The target was a beta-barrel domain-containing protein from leotiomyceta, annotated as resembling the retrovirus-related Pol polyprotein of transposon TNT 1-94, and its sequence, possibly a single domain, was: MPPSGAAYNIDWVWSFDSNTHIATHRDWFTTFTPLTSQITSKHNNTSYSVEGIGSIEIEVRRVMGNVVKRNVGPKNTTVTLRNVLYVPDFVCNVMGHPVREDYDISIGAERWIMDKKTGRGLGMLDKNPAGLVKILLKGQAKGETGFKGDVPEKITAEWSDEERSKH

The starting design was an 85-residue minibinder: MSEEEREEEEREFLEELAELLENMMKFYDSHFPPEVRREAEKAIRIAREGDYKAARRNALRVLALFKKYDMKPLYHLLKDFLGIQ

This is the structural model for those sequences.
Amino acid sequence: MPPSGAAYNIDWVWSFDSNTHIATHRDWFTTFTPLTSQITSKHNNTSYSVEGIGSIEIEVRRVMGNVVKRNVGPKNTTVTLRNVLYVPDFVCNVMGHPVREDYDISIGAERWIMDKKTGRGLGMLDKNPAGLVKILLKGQAKGETGFKGDVPEKITAEWSDEERSKH
Amino acid sequence: MSEEEREEEEREFLEELAELLENMMKFYDSHFPPEVRREAEKAIRIAREGDYKAARRNALRVLALFKKYDMKPLYHLLKDFLGIQ
């Protein structure tokens, strides 16, 4: 079950330079295993405690505006992220480059999470006021944004091979 | 289907087409290739003028441009909207 209230609106930032996914709230997880580890945030040279790992199913918005009646398909779809680290103290959630193992990400004339086989858009990616690219969640309007602290200019999160090999 | 029902369906189609294309352009406006932007704007204008057949023809031109520029999610969304297999 996704978190309710303000926690739901904490951004899921797309980060090409992050080798891991991060969620900052326990309620995101469909599956969860406690884990003691750490990640390094290269954008501010800070280490953060990892408290778990699991899978998350995210409902993402697929249709723009109020178009409701034609054969355009569902307004929202579900995207699954695997091996997501629980990092409660991180500034936001992160969708890192491992997402490309299961989906395509298009950043160009349009911004989408895409089905690899068909090229169909599964979920829109929006820009927040800081220029970071984020998932547009079910129920969010274009431009909605949230962070747990100061908004960074970029996100670069690393779960080192050394830490990963311990688990 | 009565003539009144057909005219209402065509009106709804035109309103939905214009909204769909306008929302696509508003969401990604700065990133559309100029050729695509021009044709999408034209399709919106024709739809709002109420010419069902012309609007459908111009929507097919936009669809072809989405394919030309490899804009796959928008291509599929418009193709599905138009009811094309």

The site combined target strands, bearing Trp112, Met114 and Met124, with loops bearing Met64 and the charged Arg70, Glu110 and Arg120. The binder met it with helix 1, the following loop and helix 4. Binder Phe27, Tyr28 and Pro73 lay against the strands, while binder Glu16 and Asp80 formed salt bridges with target Arg70 and Arg120, respectively. None of these binders was made or assayed; all structures and binding effects were computed.

Round 1 introduced p.His76Gln, which was predicted to make the interaction far weaker than in the starting design. In helix 4, the histidine had hydrogen-bonded to the backbone of target Thr118 and rested on target Arg120. Glutamine kept only the latter contact, and binder Lys72 left target Gly119. Loosening this loop probably outweighed the contacts gained elsewhere, and the starting design remained the current lead.

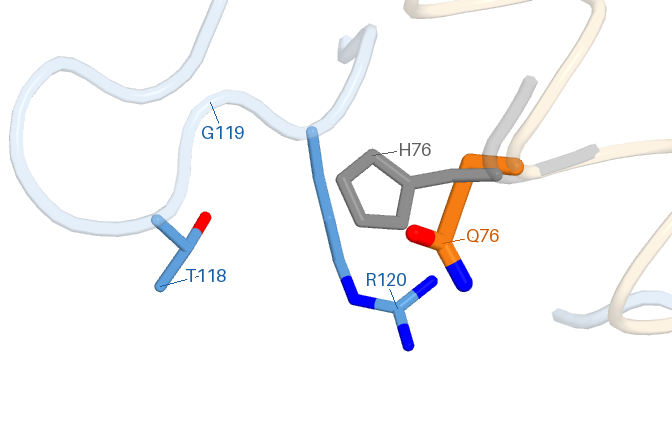
The p.His76Gln mutation, with the old side chain gray, the new one orange, and target Thr118, Gly119 and Arg120 blue. These views use one predicted model apiece and draw its polar contacts as dashes; the text counts only contacts that most of the models share.

After p.Met71Phe/p.Pro73Tyr in round 2, the modelled interface was plausibly more stable, and this variant became the current lead. Binder Pro73 had already touched target Trp112, Met114 and Gly121. Tyrosine also reached target Arg62, Gly123 and Met124, hydrogen-bonding to the backbones of the first two. A ring tipped with a hydroxyl can suit such a nonpolar surface edged by backbone groups. In the loop before helix 4, binder Phe71 settled against target Ala109 and Glu110, which methionine had only grazed. The round did not separate the two contributions.

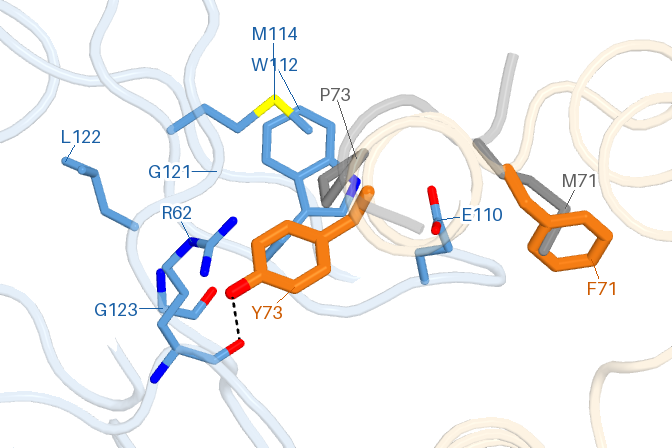
The p.Met71Phe/p.Pro73Tyr mutations with target Arg62, Glu110, Trp112, Met114 and Gly123.

Round 3 tried p.Asn23Gln/p.Lys26Gln/p.Tyr28Ile/p.Tyr73Leu: a probable large impairment, by prediction. No reliable bound arrangement emerged. In the current lead, binder Asn23 had hydrogen-bonded to the backbone of target Met64, binder Tyr28 had touched target Glu110, and binder Lys26 had lacked a steady partner. Leucine could not reproduce the side-chain hydrogen bonds of binder Tyr73, one possible cause among several.

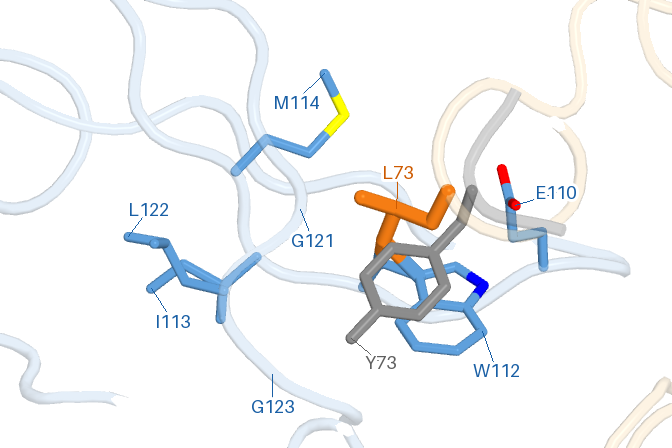
The p.Tyr73Leu mutation with target Glu110, Trp112, Met114 and Gly123.

In round 4, there was reason to expect that p.Leu74Tyr made binding neither stronger nor weaker. This helix 4 position bonded to target Glu110 through its backbone, which either residue could supply. New contacts elsewhere, with target Val63 and Lys142, brought no evident advantage, and leucine stayed.

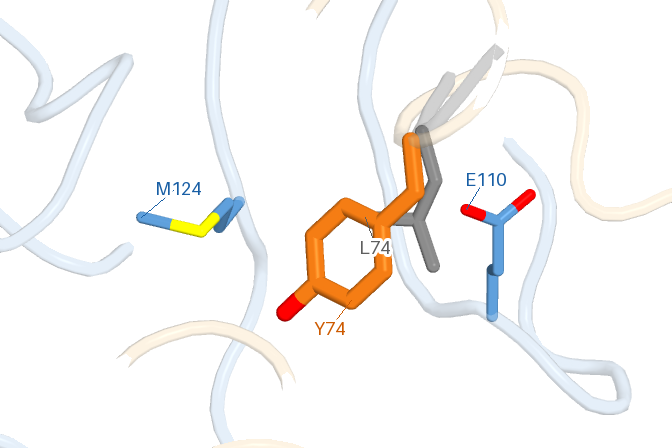
The p.Leu74Tyr mutation with target Glu110 and Met124.

Relative to the current lead, p.Phe27Asp/p.Leu77Val in round 5 made the predicted interaction far weaker. The binder could no longer be placed with confidence. Its loop residue Phe27 had lain against target Met64, Met124, Asp126 and Leu136, so aspartate would have brought a negative charge to a largely nonpolar patch beside another acid. Binder Leu77 had only skimmed the target, although its shortening may also have mattered.

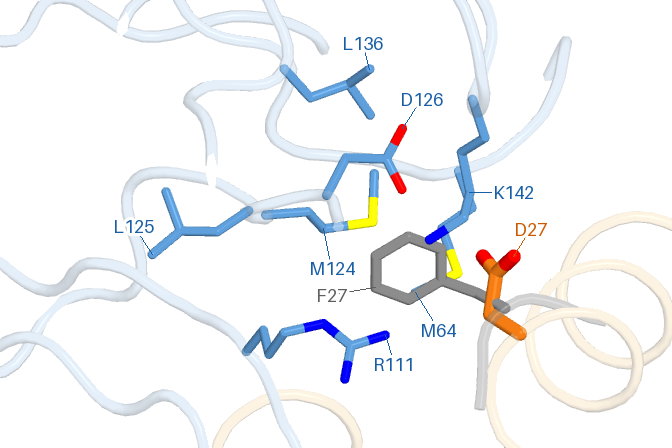
The p.Phe27Asp mutation with target Met64, Met124, Asp126 and Leu136.

Round 6 returned to p.His76Gln, after which the computed interface was plausibly more stable. The mutation was kept. With binder Phe71 and Tyr73 in place, the histidine had no steady contact to lose, whereas glutamine hydrogen-bonded to the backbones of target Gly119 and Gly121 and leaned on target Arg120. The reversal from round 1 suggested that the neighbouring mutations had changed what this position could reach.

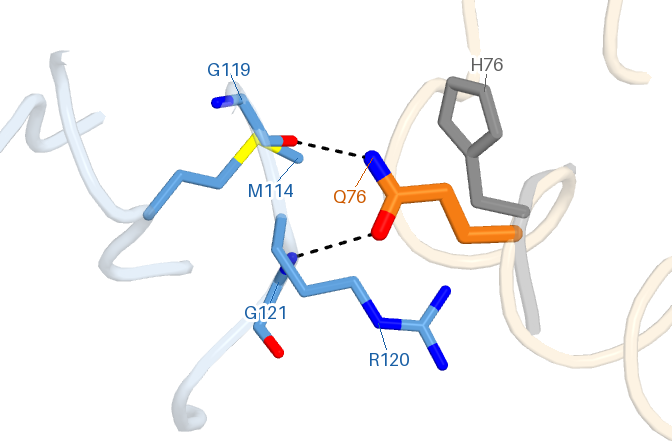
The p.His76Gln mutation with target Met114, Gly119, Arg120 and Gly121.

Round 7 brought p.Tyr28Phe/p.Ser30Ile/p.His31Lys/p.Leu74His: a probable improvement in predicted binding, and the new current lead. In the binder's loop, Phe28 added packing against target Met64, Arg111 and Met124, consistent with a ring lacking the hydroxyl suiting the methionines. Binder Ile30 picked up target Ala109 as position 31 released it. Binder His74 kept the backbone bond to target Glu110, added another hydrogen bond to it, and touched target Met64. No single mutation could be credited.

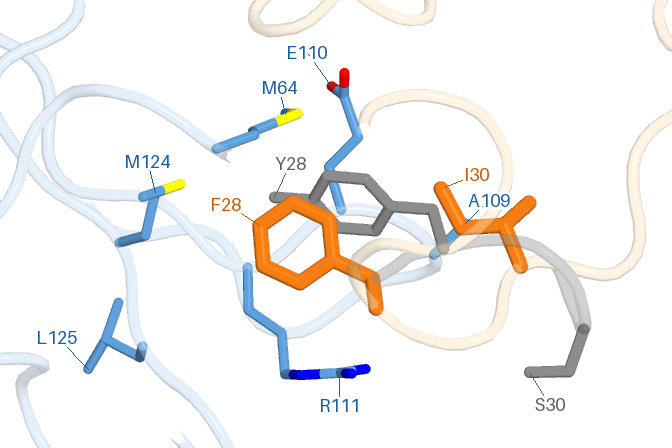
The p.Tyr28Phe/p.Ser30Ile mutations with target Met64, Ala109, Glu110, Arg111 and Met124.

In round 8, there was reason to expect that the reversion p.Phe71Met made binding weaker. Methionine only brushed target Glu110, where the ring had rested, and binder Phe28 lost its backbone hydrogen bond to target Arg111. This isolated a contribution from binder Phe71, perhaps because a rigid ring supported the target loop better than a flexible chain. Phenylalanine stayed.

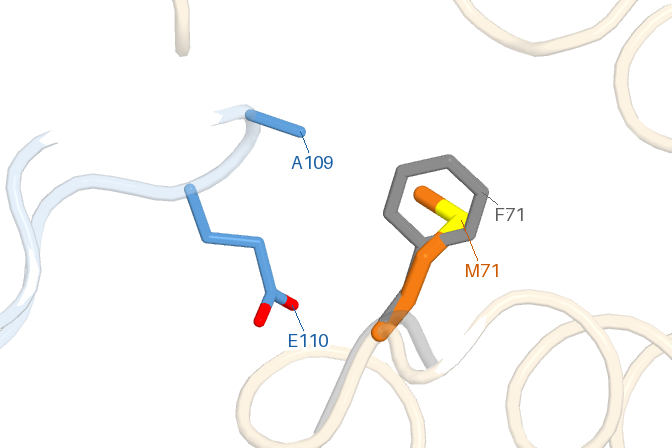
The p.Phe71Met mutation with target Ala109 and Glu110.

Relative to the current lead, p.His74Leu/p.Phe81Val in round 9 left the predicted interaction neither stronger nor weaker, and the pair was not adopted. Binder Leu74 retained only the backbone bond to target Glu110. Further along helix 4, valine held target Val72 but lost target Val68 and Arg70. Helix 1 also shed contacts, while binder Glu16 gained hydrogen bonds to target Asn71, which may have compensated.

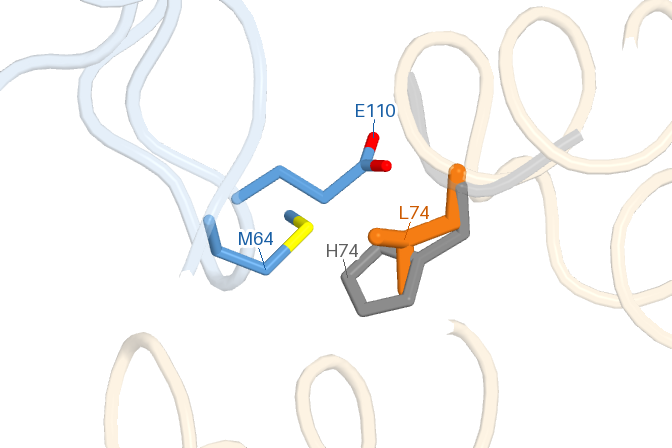
The p.His74Leu mutation with target Met64 and Glu110.

After p.Phe28Tyr/p.Asp70Thr in round 10, the modelled interface was plausibly far less stable. No dependable complex was obtained. Binder Phe28 had sat against target Met64 and Met124, while binder Asp70, in a loop, had scarcely reached target Glu110. Earlier leads had accommodated tyrosine at position 28, so the contacts did not explain so large a loss.

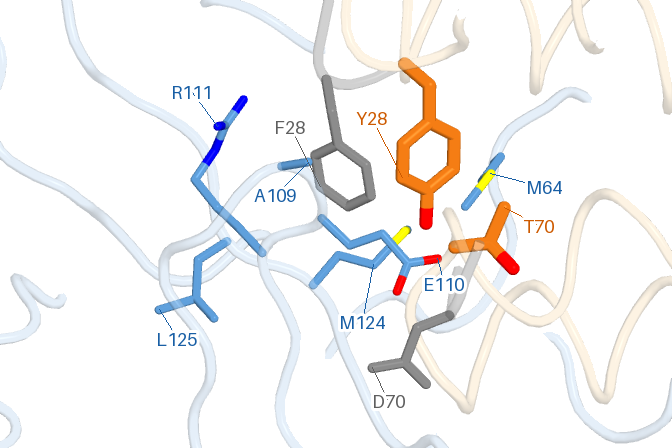
The p.Phe28Tyr/p.Asp70Thr variant laid onto the earlier design's pose, with target Met64, Glu110, Arg111 and Met124.

Round 11 tried p.Phe13Gly/p.Asp70Tyr/p.Phe71Asp/p.Asp80Asn: a probable severe impairment of computed binding. The binder's placement became uncertain. Its Asp80 had formed salt bridges with target Arg62 and Arg120, which neutral asparagine could not preserve. Aspartate at binder position 71 would have faced the like charge of target Glu110, and glycine removed the helix 1 ring that had met target Arg70. Any of these could have contributed.

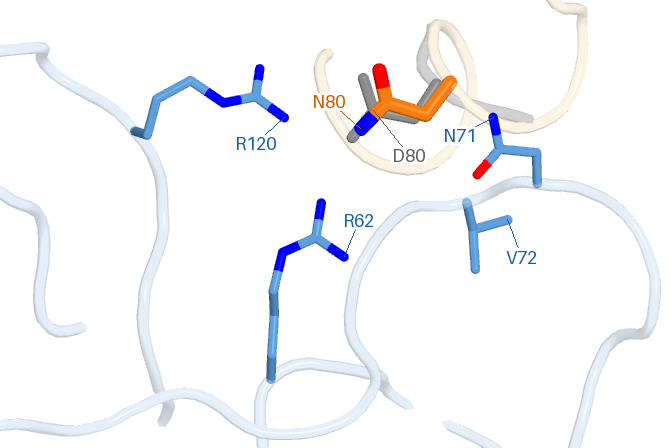
The p.Asp80Asn mutation, with the variant laid onto the earlier design's pose, near target Arg62, Val72 and Arg120.

In round 12, there was reason to expect that p.Glu12Asp/p.Glu19Leu/p.Met24Leu/p.Phe28Ile made binding much weaker. Binder Leu24 lost the contact with target Met64, and binder Ile28 kept none of the ring's partners. Binder Asp12 gained a salt bridge to target Lys69, but binder Glu16 lost its own to target Arg70, and position 19 remained marginal. The loss of nonpolar packing seemed the likeliest explanation.

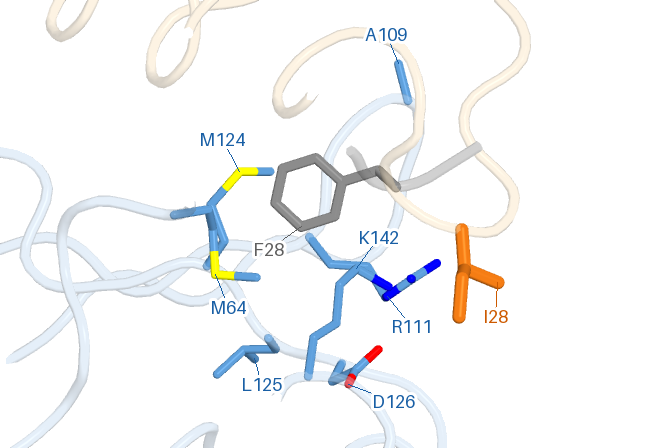
The p.Phe28Ile mutation with target Met64, Arg111 and Met124.

Relative to the current lead, p.Phe71Trp/p.Tyr73Gly/p.Asp80Glu/p.Phe81Tyr in round 13 made the predicted interaction far weaker. No trustworthy binding geometry was found. Glycine removed the binder ring that had covered target Trp112 and Met114, and may have destabilized helix 4. The other mutations all enlarged side chains already touching the target, so crowding was also possible.

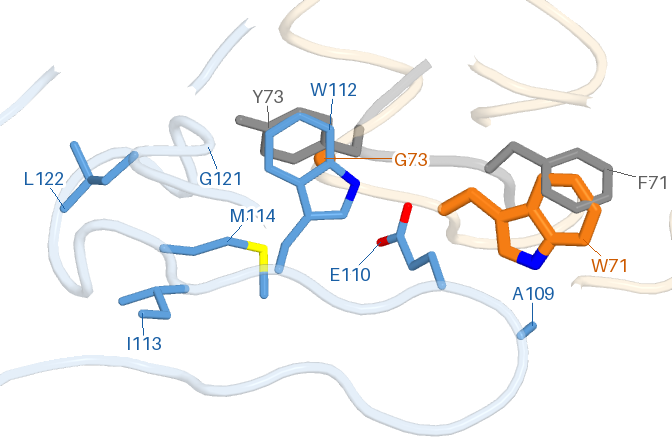
The p.Phe71Trp/p.Tyr73Gly mutations with target Ala109, Glu110, Trp112 and Met114.

After p.Glu16Gln in round 14, the computed interface was plausibly as stable as before, and glutamate was retained. In helix 1, glutamine gave up the salt bridge to target Arg70 but still bonded to that residue's backbone and touched target Lys69. The charge appeared dispensable, as it often is where water competes for a salt bridge.

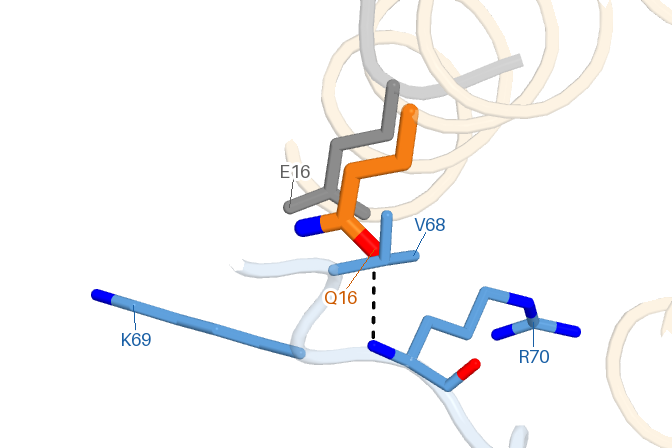
The p.Glu16Gln mutation with target Val68, Lys69 and Arg70.

Round 15 tested p.Tyr73Ala: a probable large impairment of predicted binding. Alanine kept the backbone bond to target Glu110 and still touched target Trp112 and Met124. It lost the hydrogen bonds to target Arg62 and Gly123 and the rest of the ring's packing. Made alone, this mutation tied the loss to the tyrosine side chain.

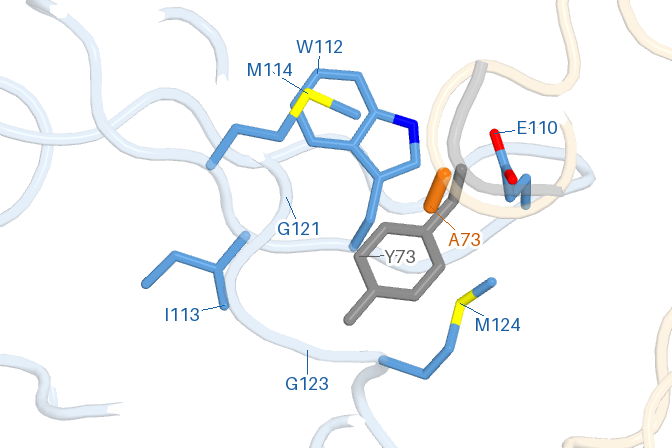
The p.Tyr73Ala mutation with target Glu110, Trp112, Met114, Gly123 and Met124.

The best design overall came from round 7 and carried p.Tyr28Phe/p.Ser30Ile/p.His31Lys/p.Met71Phe/p.Pro73Tyr/p.Leu74His/p.His76Gln. It was predicted to bind far better than the starting design, with a confidently modelled interface.

Its sequence was: MSEEEREEEEREFLEELAELLENMMKFFDIKFPPEVRREAEKAIRIAREGDYKAARRNALRVLALFKKYDFKYHYQLLKDFLGIQ

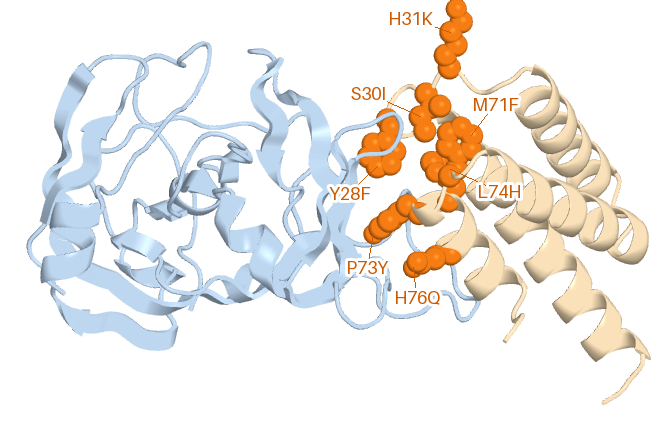
The whole final complex, with the target pale blue, the binder pale orange and the side chains that differ from the start as orange spheres.

The predictions favored a binder anchored by Tyr73, whose ring covered the target's strands and whose hydroxyl could reach the target backbone. Around it they favored phenylalanines at binder positions 27 and 28, against target Met64 and Met124, and at 71, against target Glu110. Binder Gln76 helped only once Phe71 and Tyr73 were present. The best design also kept Met24 against target Met64 and Asp80 between target Arg62 and Arg120, although these, like positions 27 and 28, were never varied alone. Binder positions 16, 74 and 81 tolerated the alternatives tried. The predictions disfavored shrinking binder Tyr73 or removing the ring at 71 and, less certainly, placing acids at 27 or 71, putting isoleucine at 28, or neutralizing 80.